Client: The target is a WYL domain-containing protein: MSAKQFTSEELETMYEIVRKYKETASESEEEEYDDSYDEYEETIPPKIISSILKKLAQQLPKEAKEEIDKDFLRQKYHIYNNQVDEKVYSTLKSAFELLNTVEISYFDMDSAEFKKREIDIYYTSARYTIGYCHLRKEMRKFRTSRIASAKITDCIYIIPKNFNKNYF

The starting nanobody, numbered sequentially along its chain, is: EVQLVESGGGLVKPGGSLRLSCAASGFPIQFFTMAWFRQAPGKEREFVSKIDPDGSTEYADSVKGRFTISRDNAKNSLYLQMNSLRAEDTAVYYCARISFIWDVIRKIWGQGTLVTVSS

Computed backbone of the complex, before any changes:
């Protein structure tokens, strides 16, 4: 091996640094105004960032890449982060008003994976959503900020009159 | 005040039957997974059976075919019919309400009722 090859530790560190840059750059792009001074700031095109991450990932052990990516997702969906995607929340409210079952992609903190669920919404707010989960056949209280996407289905449901969100 | 009160335990001979009851107050049981657990002397509390809001049931392997869980939503009560009882079924039986909040499973327990299976 020549001295020009990166070590495993160096590759992991570079991947983490570029991954962190990608997350931080996305947050800055969400600011409300177009500032002409942004033309003088160093910005790296998203395609270049994606290419670097892909090439680094190809040289990493699969397990190392997976754990790094999972840690960034856990930070994004941590309990102290209550950011809700406005399009997702609008979809949840519409499904609740129409009493249509909704298919959601829900972030599981333990596995750091997105799980597909079909739920009948009984109550929804920006903070939490209570509904019947068809997969697990049980009532669940979901953190609304962990719902990454939502798609209304054609299935109609009924909420029993004795339901009260305060039981949950 | 949320409460679960078990009754129906007692002394029974092997091969006999008992029916346990659990009266719930402070919440309607139809919206929750309700369960029976048991704890033999010196052992950890173990799952026996559950019934989900849609009426689906599940049983521990050791009791399948002998025990039947049921509920009466109008009486707000949970039941466990225990048939073909064996000495190893001797335990304190607990009623539980199970709630699923984010990543956390929360259980509320009753006081327990003692079942003794003995010659």
């Amino acid at each position: 091996m020549s001295a020009k090859q990166f070590t495993s530790e160096e590759l992991e560190t570079m991947y983490e640094i570029v991954r962190k840059y990608k997350e931080t750059a996305s947050e800055s792009e969400e600011e409300e105004y177009d500032d002409s001074y942004d033309e003088y700031e160093e910005t790296i095109p998203p395609k270049i960032i994606s290419s670097i991450l892909k090439k680094l990932a190809q040289q990493l052990p699969k397990e190392a890449k997976e754990e790094i990516d999972k840690d960034f997702l856990r930070q994004k969906y941590h309990i102290y982060n209550n950011q809700v995607d406005e399009k997702v929340y609008s979809t949840l409210k519409s499904a609740f008003e129409l009493l249509n079952t909704v298919e959601i992609s829900y972030f599981d903190m333990d596995s750091a994976e997105f799980k597909k669920r079909e739920i009948d919404i009984y109550y929804t707010s920006a903070r939490y959503t209570i509904g019947y989960c068809h997969l697990r056949k049980e009532m669940r209280k979901f953190r609304t900020s962990r719902i990454a996407s939502a798609k209304i289905t054609d299935c109609i449901y009924i909420i029993p009159k004795n339901f009260n969100k305060n039981y949950f | 005040e949320v409460q679960l009160v078990e009754s129906g335990g007692g002394l029974v001979k092997p091969g006999g039957s008992l029916r346990l009851s659990c009266a719930a107050s402070g919440f309607p049981i139809q919206f929750f997974t309700m369960a029976w657990f048991r704890q033999a002397p010196g052992k950890e509390r173990e799952f026996v059976s559950k019934i989900d809001p849609d009426g689906s049931t599940e049983y521990a392997d050791s009791v399948k075919g002998r025990f039947t869980i049921s509920r009466d939503n109008a009486k707000n009560s949970l039941y466990l019919q225990m048939n073909s009882l064996r000495a190893e079924d001797t335990a304190v039986y607990y009623c539980a309400r199970i709630s699923f909040i984010w990543d956390v499973i929360r259980k509320i327990w009753g006081q327990g009722t003692l079942v003794t299976v003995s010659s």

Consultant: All structures and binding effects here are computed, and would need experiments to confirm them.

Client: What would you expect F100H to do to binding strength?

Consultant: Probably strengthen it, by prediction. In CDR3, Phe100 rests against target Glu138 and Arg140 and pairs its backbone with Lys141. Histidine keeps all that, reaches target Arg136, and hydrogen-bonds to Glu138 and Arg140, so a polar ring seems to suit this charged patch. Binder Asp103 also gains a salt bridge to target Arg140 and a hydrogen bond to Tyr106. This mutant becomes the template.

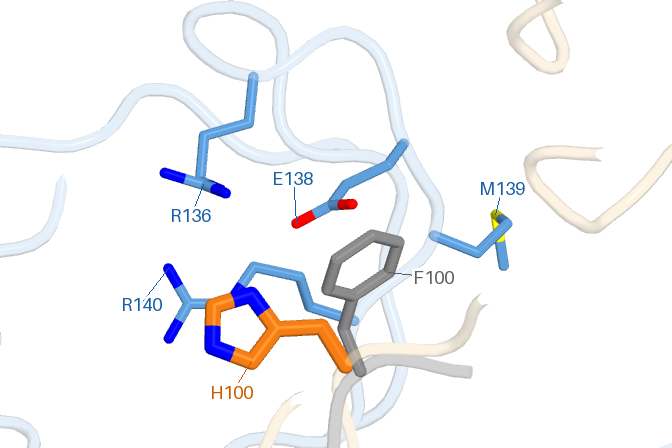
F100H beside target Arg136, Glu138 and Arg140, with the old side chain gray, the new one orange and target residues blue. Throughout, dashed lines are the polar contacts of just the one model drawn; the text counts only contacts that most of the models share.

Client: Is G26F+F31W+P53N a gain, a loss or neutral?

Consultant: A large predicted loss. In the template's CDR1, Gly26 grazes target Tyr167, while Phe31 nestles among target Tyr122, Pro160, Asn162, Phe163 and Phe168. Pro53 in CDR2 meets target Glu138. The mutant cannot be placed reliably; tryptophan may crowd the Phe31 site, but the three effects are inseparable.

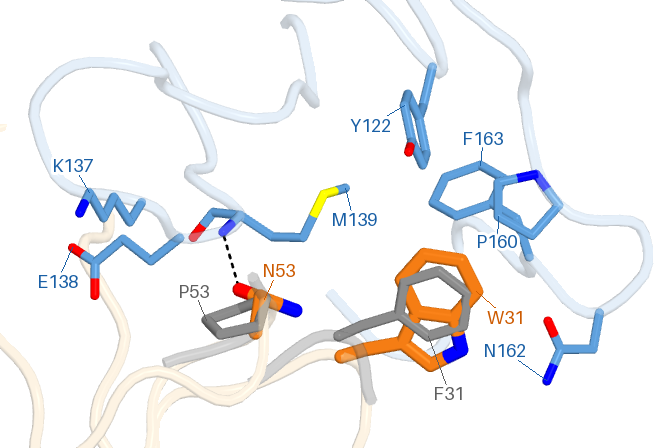
F31W and P53N with target Tyr122, Glu138, Pro160 and Phe163.

Client: Does F31K improve affinity?

Consultant: No, predicted affinity drops sharply, and no dependable binding geometry emerges. Lysine replaces the binder's ring with a flexible, charged chain, presumably a poor partner for the target's largely aromatic pocket.

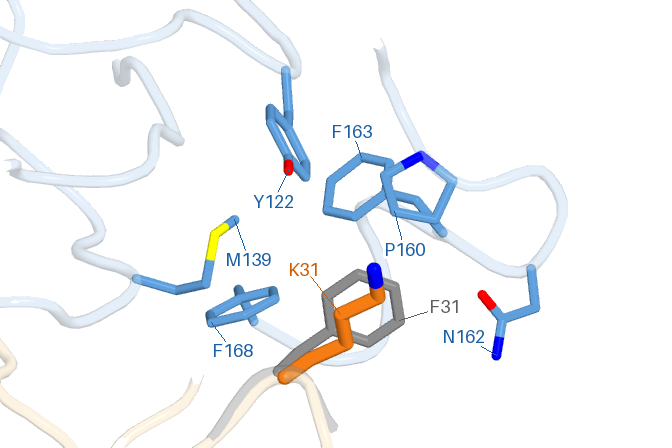
F31K overlaid on the template's pose, near target Tyr122, Phe163 and Phe168.

Client: What is the expected outcome of F31L relative to the template?

Consultant: Likely much impaired. Leucine still touches target Pro160 and Phe163 and picks up Tyr167, but loses Tyr122, Asn162 and Phe168. Binder Pro28 now meets target Asn162, while binder Gln30 loses its hydrogen bond there. Hydrophobicity alone appears insufficient without the broad, flat ring.

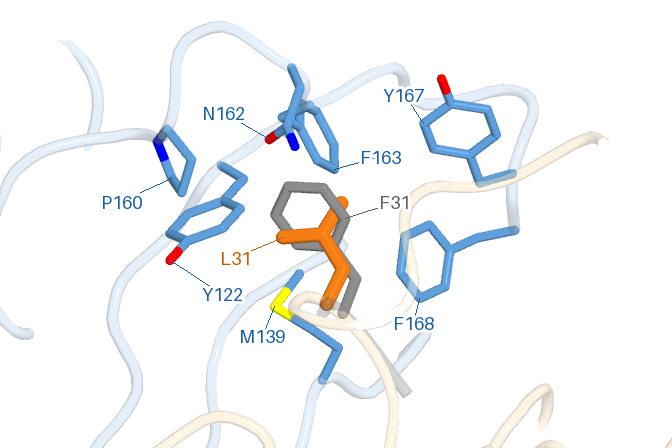
F31L among target Tyr122, Pro160, Phe163, Tyr167 and Phe168.

Client: How does F31L+D52E+W102D compare with the template?

Consultant: Its predicted affinity falls far short. Leu31 again covers less of the pocket, and Glu52 in CDR2 touches target Lys137 as aspartate does. In CDR3, Trp102 lies against target Arg127, Tyr128, Lys141 and Arg143. Aspartate keeps the backbone bond to Lys141 but trades that packing for an Arg143 salt bridge and a backbone hydrogen bond with Arg140. Since F31L is already very costly alone, the price of that trade is unclear.

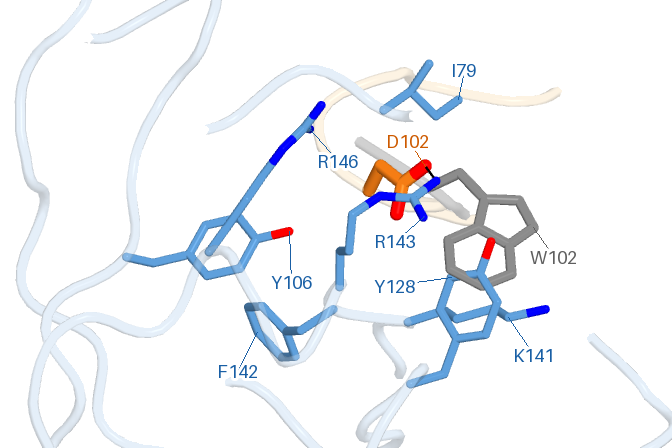
W102D with target Tyr128, Lys141 and Arg143.

Client: What should G26L+Q30F+I101Y do to binding?

Consultant: The prediction is a severe weakening, with no trustworthy pose. Phenylalanine cannot reproduce the hydrogen bond from binder Gln30 to target Asn162. Ile101 in CDR3 fits against target Lys141 and Phe168, where tyrosine may be too bulky, and replacing Gly26 could restrict CDR1. Any of these might contribute.

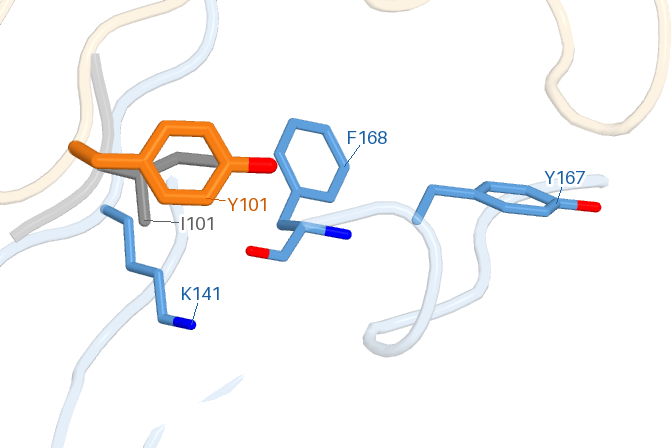
I101Y beside target Lys141, Tyr167 and Phe168.

Client: Label F32D as gain, loss or neutral.

Consultant: Loss, and predicted to be large. Phe32 in CDR1 leans on target Tyr167 and Phe168. The mutant's placement is uncertain, but a short carboxylate would plausibly forfeit that ring packing and be costly to shield from water.

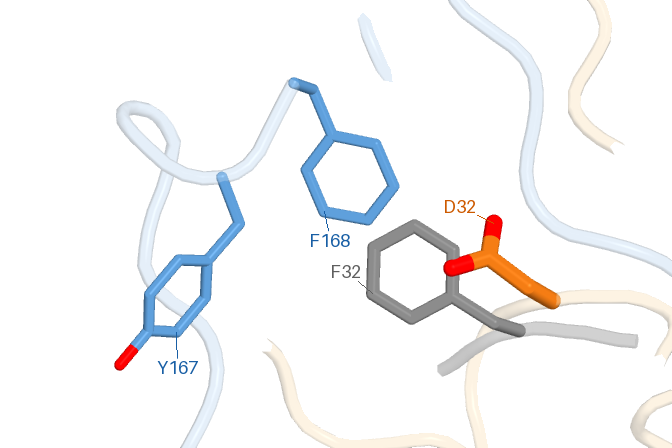
F32D next to target Tyr167 and Phe168.

Client: Is affinity higher with F31V+P53L+R97Y?

Consultant: No, computed affinity drops steeply, and the complex is poorly defined. Valine is probably too small to replace binder Phe31. The mutations at Pro53, beside target Glu138, and at CDR3's Arg97, which only brushes target Tyr167, cannot be judged separately.

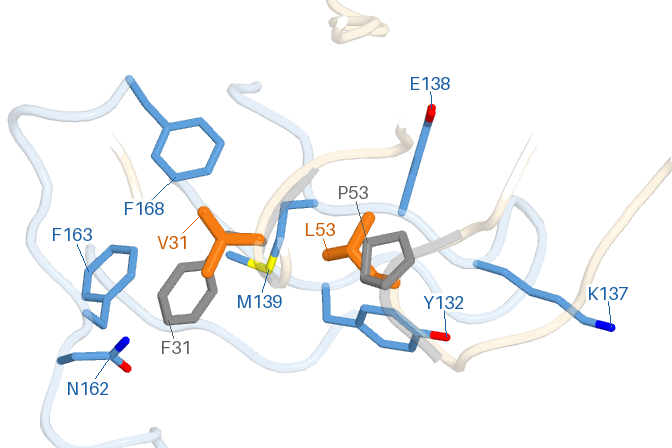
F31V and P53L overlaid on the template's pose, near target Glu138, Phe163 and Phe168.

Client: What outcome is expected for F31Q+F32D+R97Y?

Consultant: Likely far weaker than the template, with no reliable fit. Both CDR1 rings that meet target Phe168 give way to polar side chains. F32D is highly damaging alone, so this says little about the other two mutations.

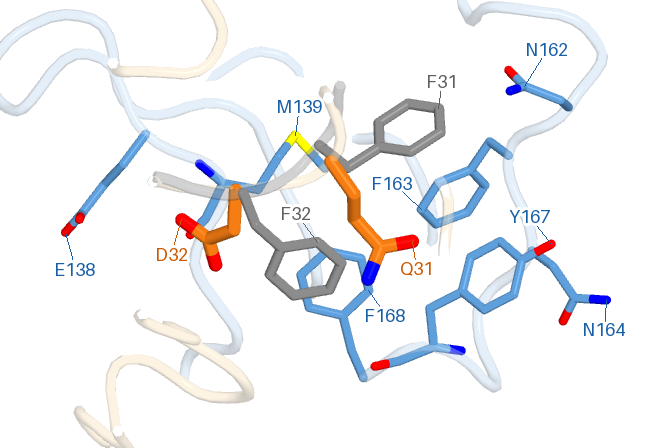
F31Q and F32D overlaid on the template's pose, near target Phe163, Tyr167 and Phe168.

Client: How does F32Y+H100L+W102Q measure up?

Consultant: It falls far below the template in predicted affinity. Leucine cannot make His100's side-chain hydrogen bonds, glutamine lacks Trp102's wide surface, and Tyr32 adds a hydroxyl where the binder meets target rings. Without a credible pose, these remain possible reasons only.

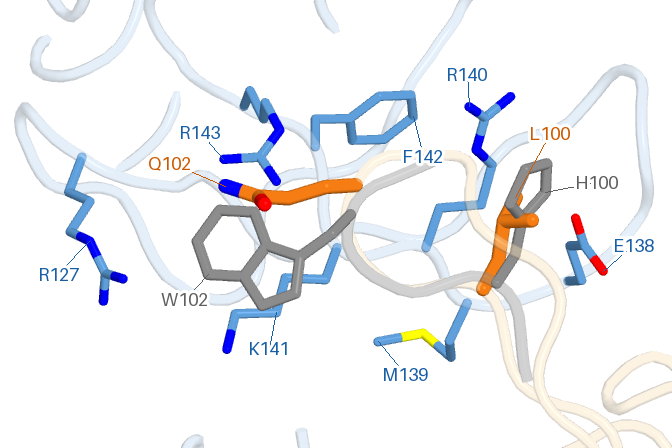
H100L and W102Q overlaid on the template's pose, near target Arg127, Glu138, Arg140 and Arg143.

Client: What would you expect from G26S+F27L+D54S?

Consultant: Stronger predicted binding. In CDR1, Leu27 settles against target Tyr167, which Phe27 only skims, and binder Phe31 now reaches that tyrosine too. Ser26 makes no lasting contact. In CDR2, Ser54 touches target Tyr132, whereas Asp54 touches Lys137. All three mutations enter the template, though this mutant alone cannot apportion the credit.

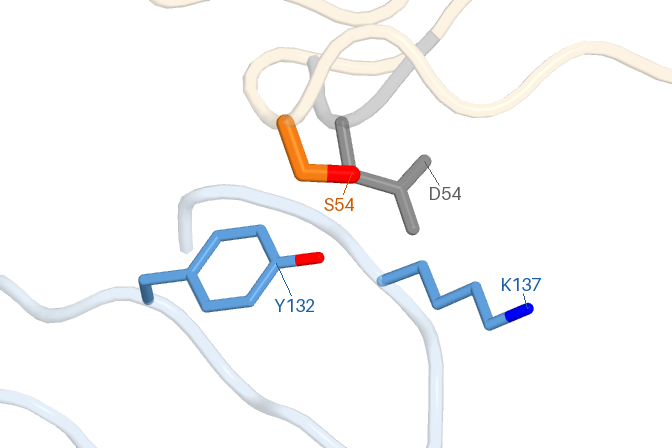
D54S with target Tyr132 and Lys137.

Client: Is the reversal L27F a gain, a loss or neutral?

Consultant: A predicted loss. Binder Phe27 again hardly reaches target Tyr167, and binder Phe31 loses its contact there. This isolates a benefit of Leu27, perhaps because the smaller side chain lets CDR1 sit more snugly. Leucine stays.

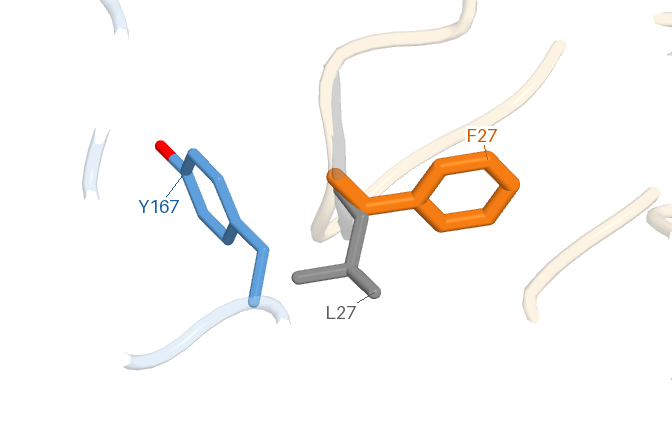
L27F beside target Tyr167.

Client: Does L27F+H100Y+D103L raise affinity?

Consultant: No, modelled affinity drops greatly, leaving no convincing pose. Besides giving up Leu27 and altering His100, the binder loses Asp103, which forms salt bridges with target Arg140 and Arg146 and a hydrogen bond with Tyr106. Leucine can supply none of those, although its share of the damage is unknown.

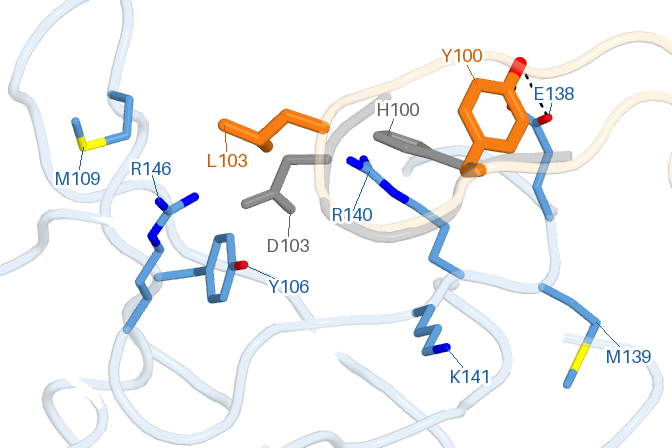
H100Y and D103L with target Tyr106, Glu138, Arg140 and Arg146.

Client: Give the expected outcome of F31I+P53M+I101W.

Consultant: Likely severely impaired, with the binder's position unresolved. Isoleucine removes the Phe31 ring, and tryptophan adds considerable bulk at Ile101. Methionine replaces Pro53, which in this template touches target Tyr132 and Met139. Losing the ring fits the earlier results, but need not be the only cause.

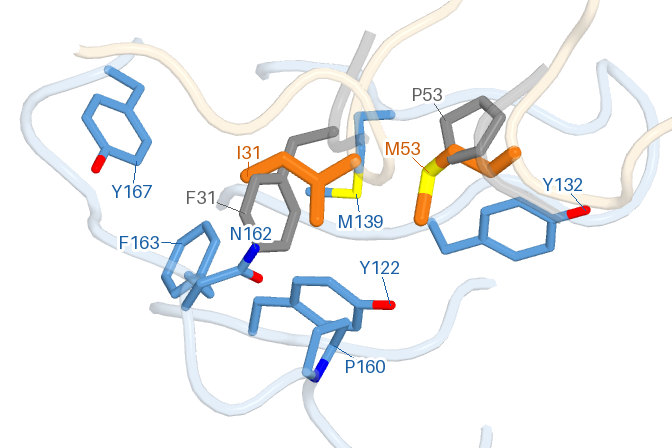
F31I and P53M with target Tyr122, Tyr132, Met139 and Phe163.

Client: How does H100Y alone compare with the template?

Consultant: It falls short in predicted affinity. Tyrosine retains the packing, the hydrogen bond to target Glu138 and the backbone pairing, but not the hydrogen bond to Arg140. Binder Asp103 also leaves target Tyr106 and binder Ile101 leaves target Phe168, although binder Trp102 gains target Phe142. Histidine's compact ring seems better shaped to bond with both charged partners.

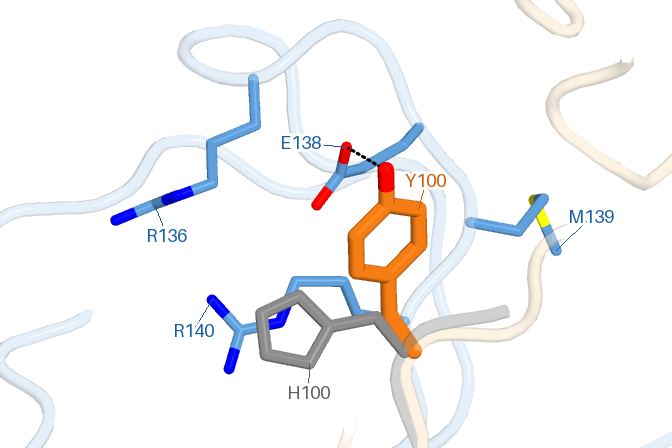
H100Y beside target Glu138 and Arg140.

Client: What would P53V do to binding, if anything?

Consultant: It is expected to strengthen it. Binder Pro53 touches target Tyr132 and Met139; valine touches Tyr132 and Glu138 and adds a backbone hydrogen bond with Lys137. Valine has the backbone NH that proline lacks, which may explain this, though other replacements here appear only in much poorer combinations that also alter Phe31. Binder Phe31 gains target Met139, and binder Ser54 meets target Lys137. Val53 is kept.

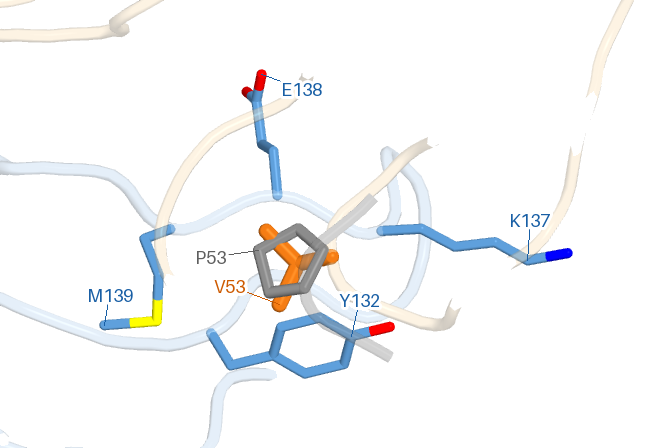
P53V with target Tyr132, Lys137, Glu138 and Met139.

Client: Which design ranks highest overall?

Consultant: G26S+F27L+P53V+D54S+F100H, which has a confidently modelled interface and is predicted to bind far better than the start: EVQLVESGGGLVKPGGSLRLSCAASSLPIQFFTMAWFRQAPGKEREFVSKIDVSGSTEYADSVKGRFTISRDNAKNSLYLQMNSLRAEDTAVYYCARISHIWDVIRKIWGQGTLVTVSS

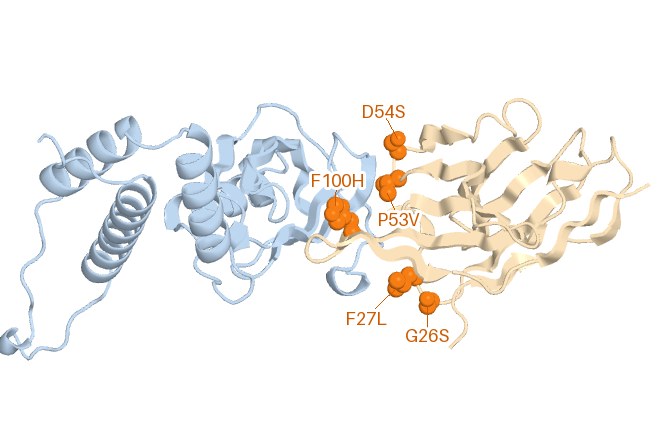
The final complex, with the target pale blue, the binder pale orange and side chains that differ from the start as orange spheres.

Client: What does this target want from a binder?

Consultant: At the target's aromatic patch around Phe163, Tyr167 and Phe168, the predictions favor phenylalanines at binder positions 31 and 32 and leucine at 27, with Gln30 hydrogen-bonding nearby. Along the target's charged strand, they favor backbone pairing through binder Val53 and His100, with histidine also bonding to target Glu138 and Arg140. Binder Ile101 and Trp102 supply packing and Asp103 an acid for the target's arginines, though those three are varied only in combinations.

They disfavor charge at binder positions 31 and 32, an aliphatic substitute at 31, and phenylalanine at 27. At 100, histidine is preferred to either phenylalanine or tyrosine.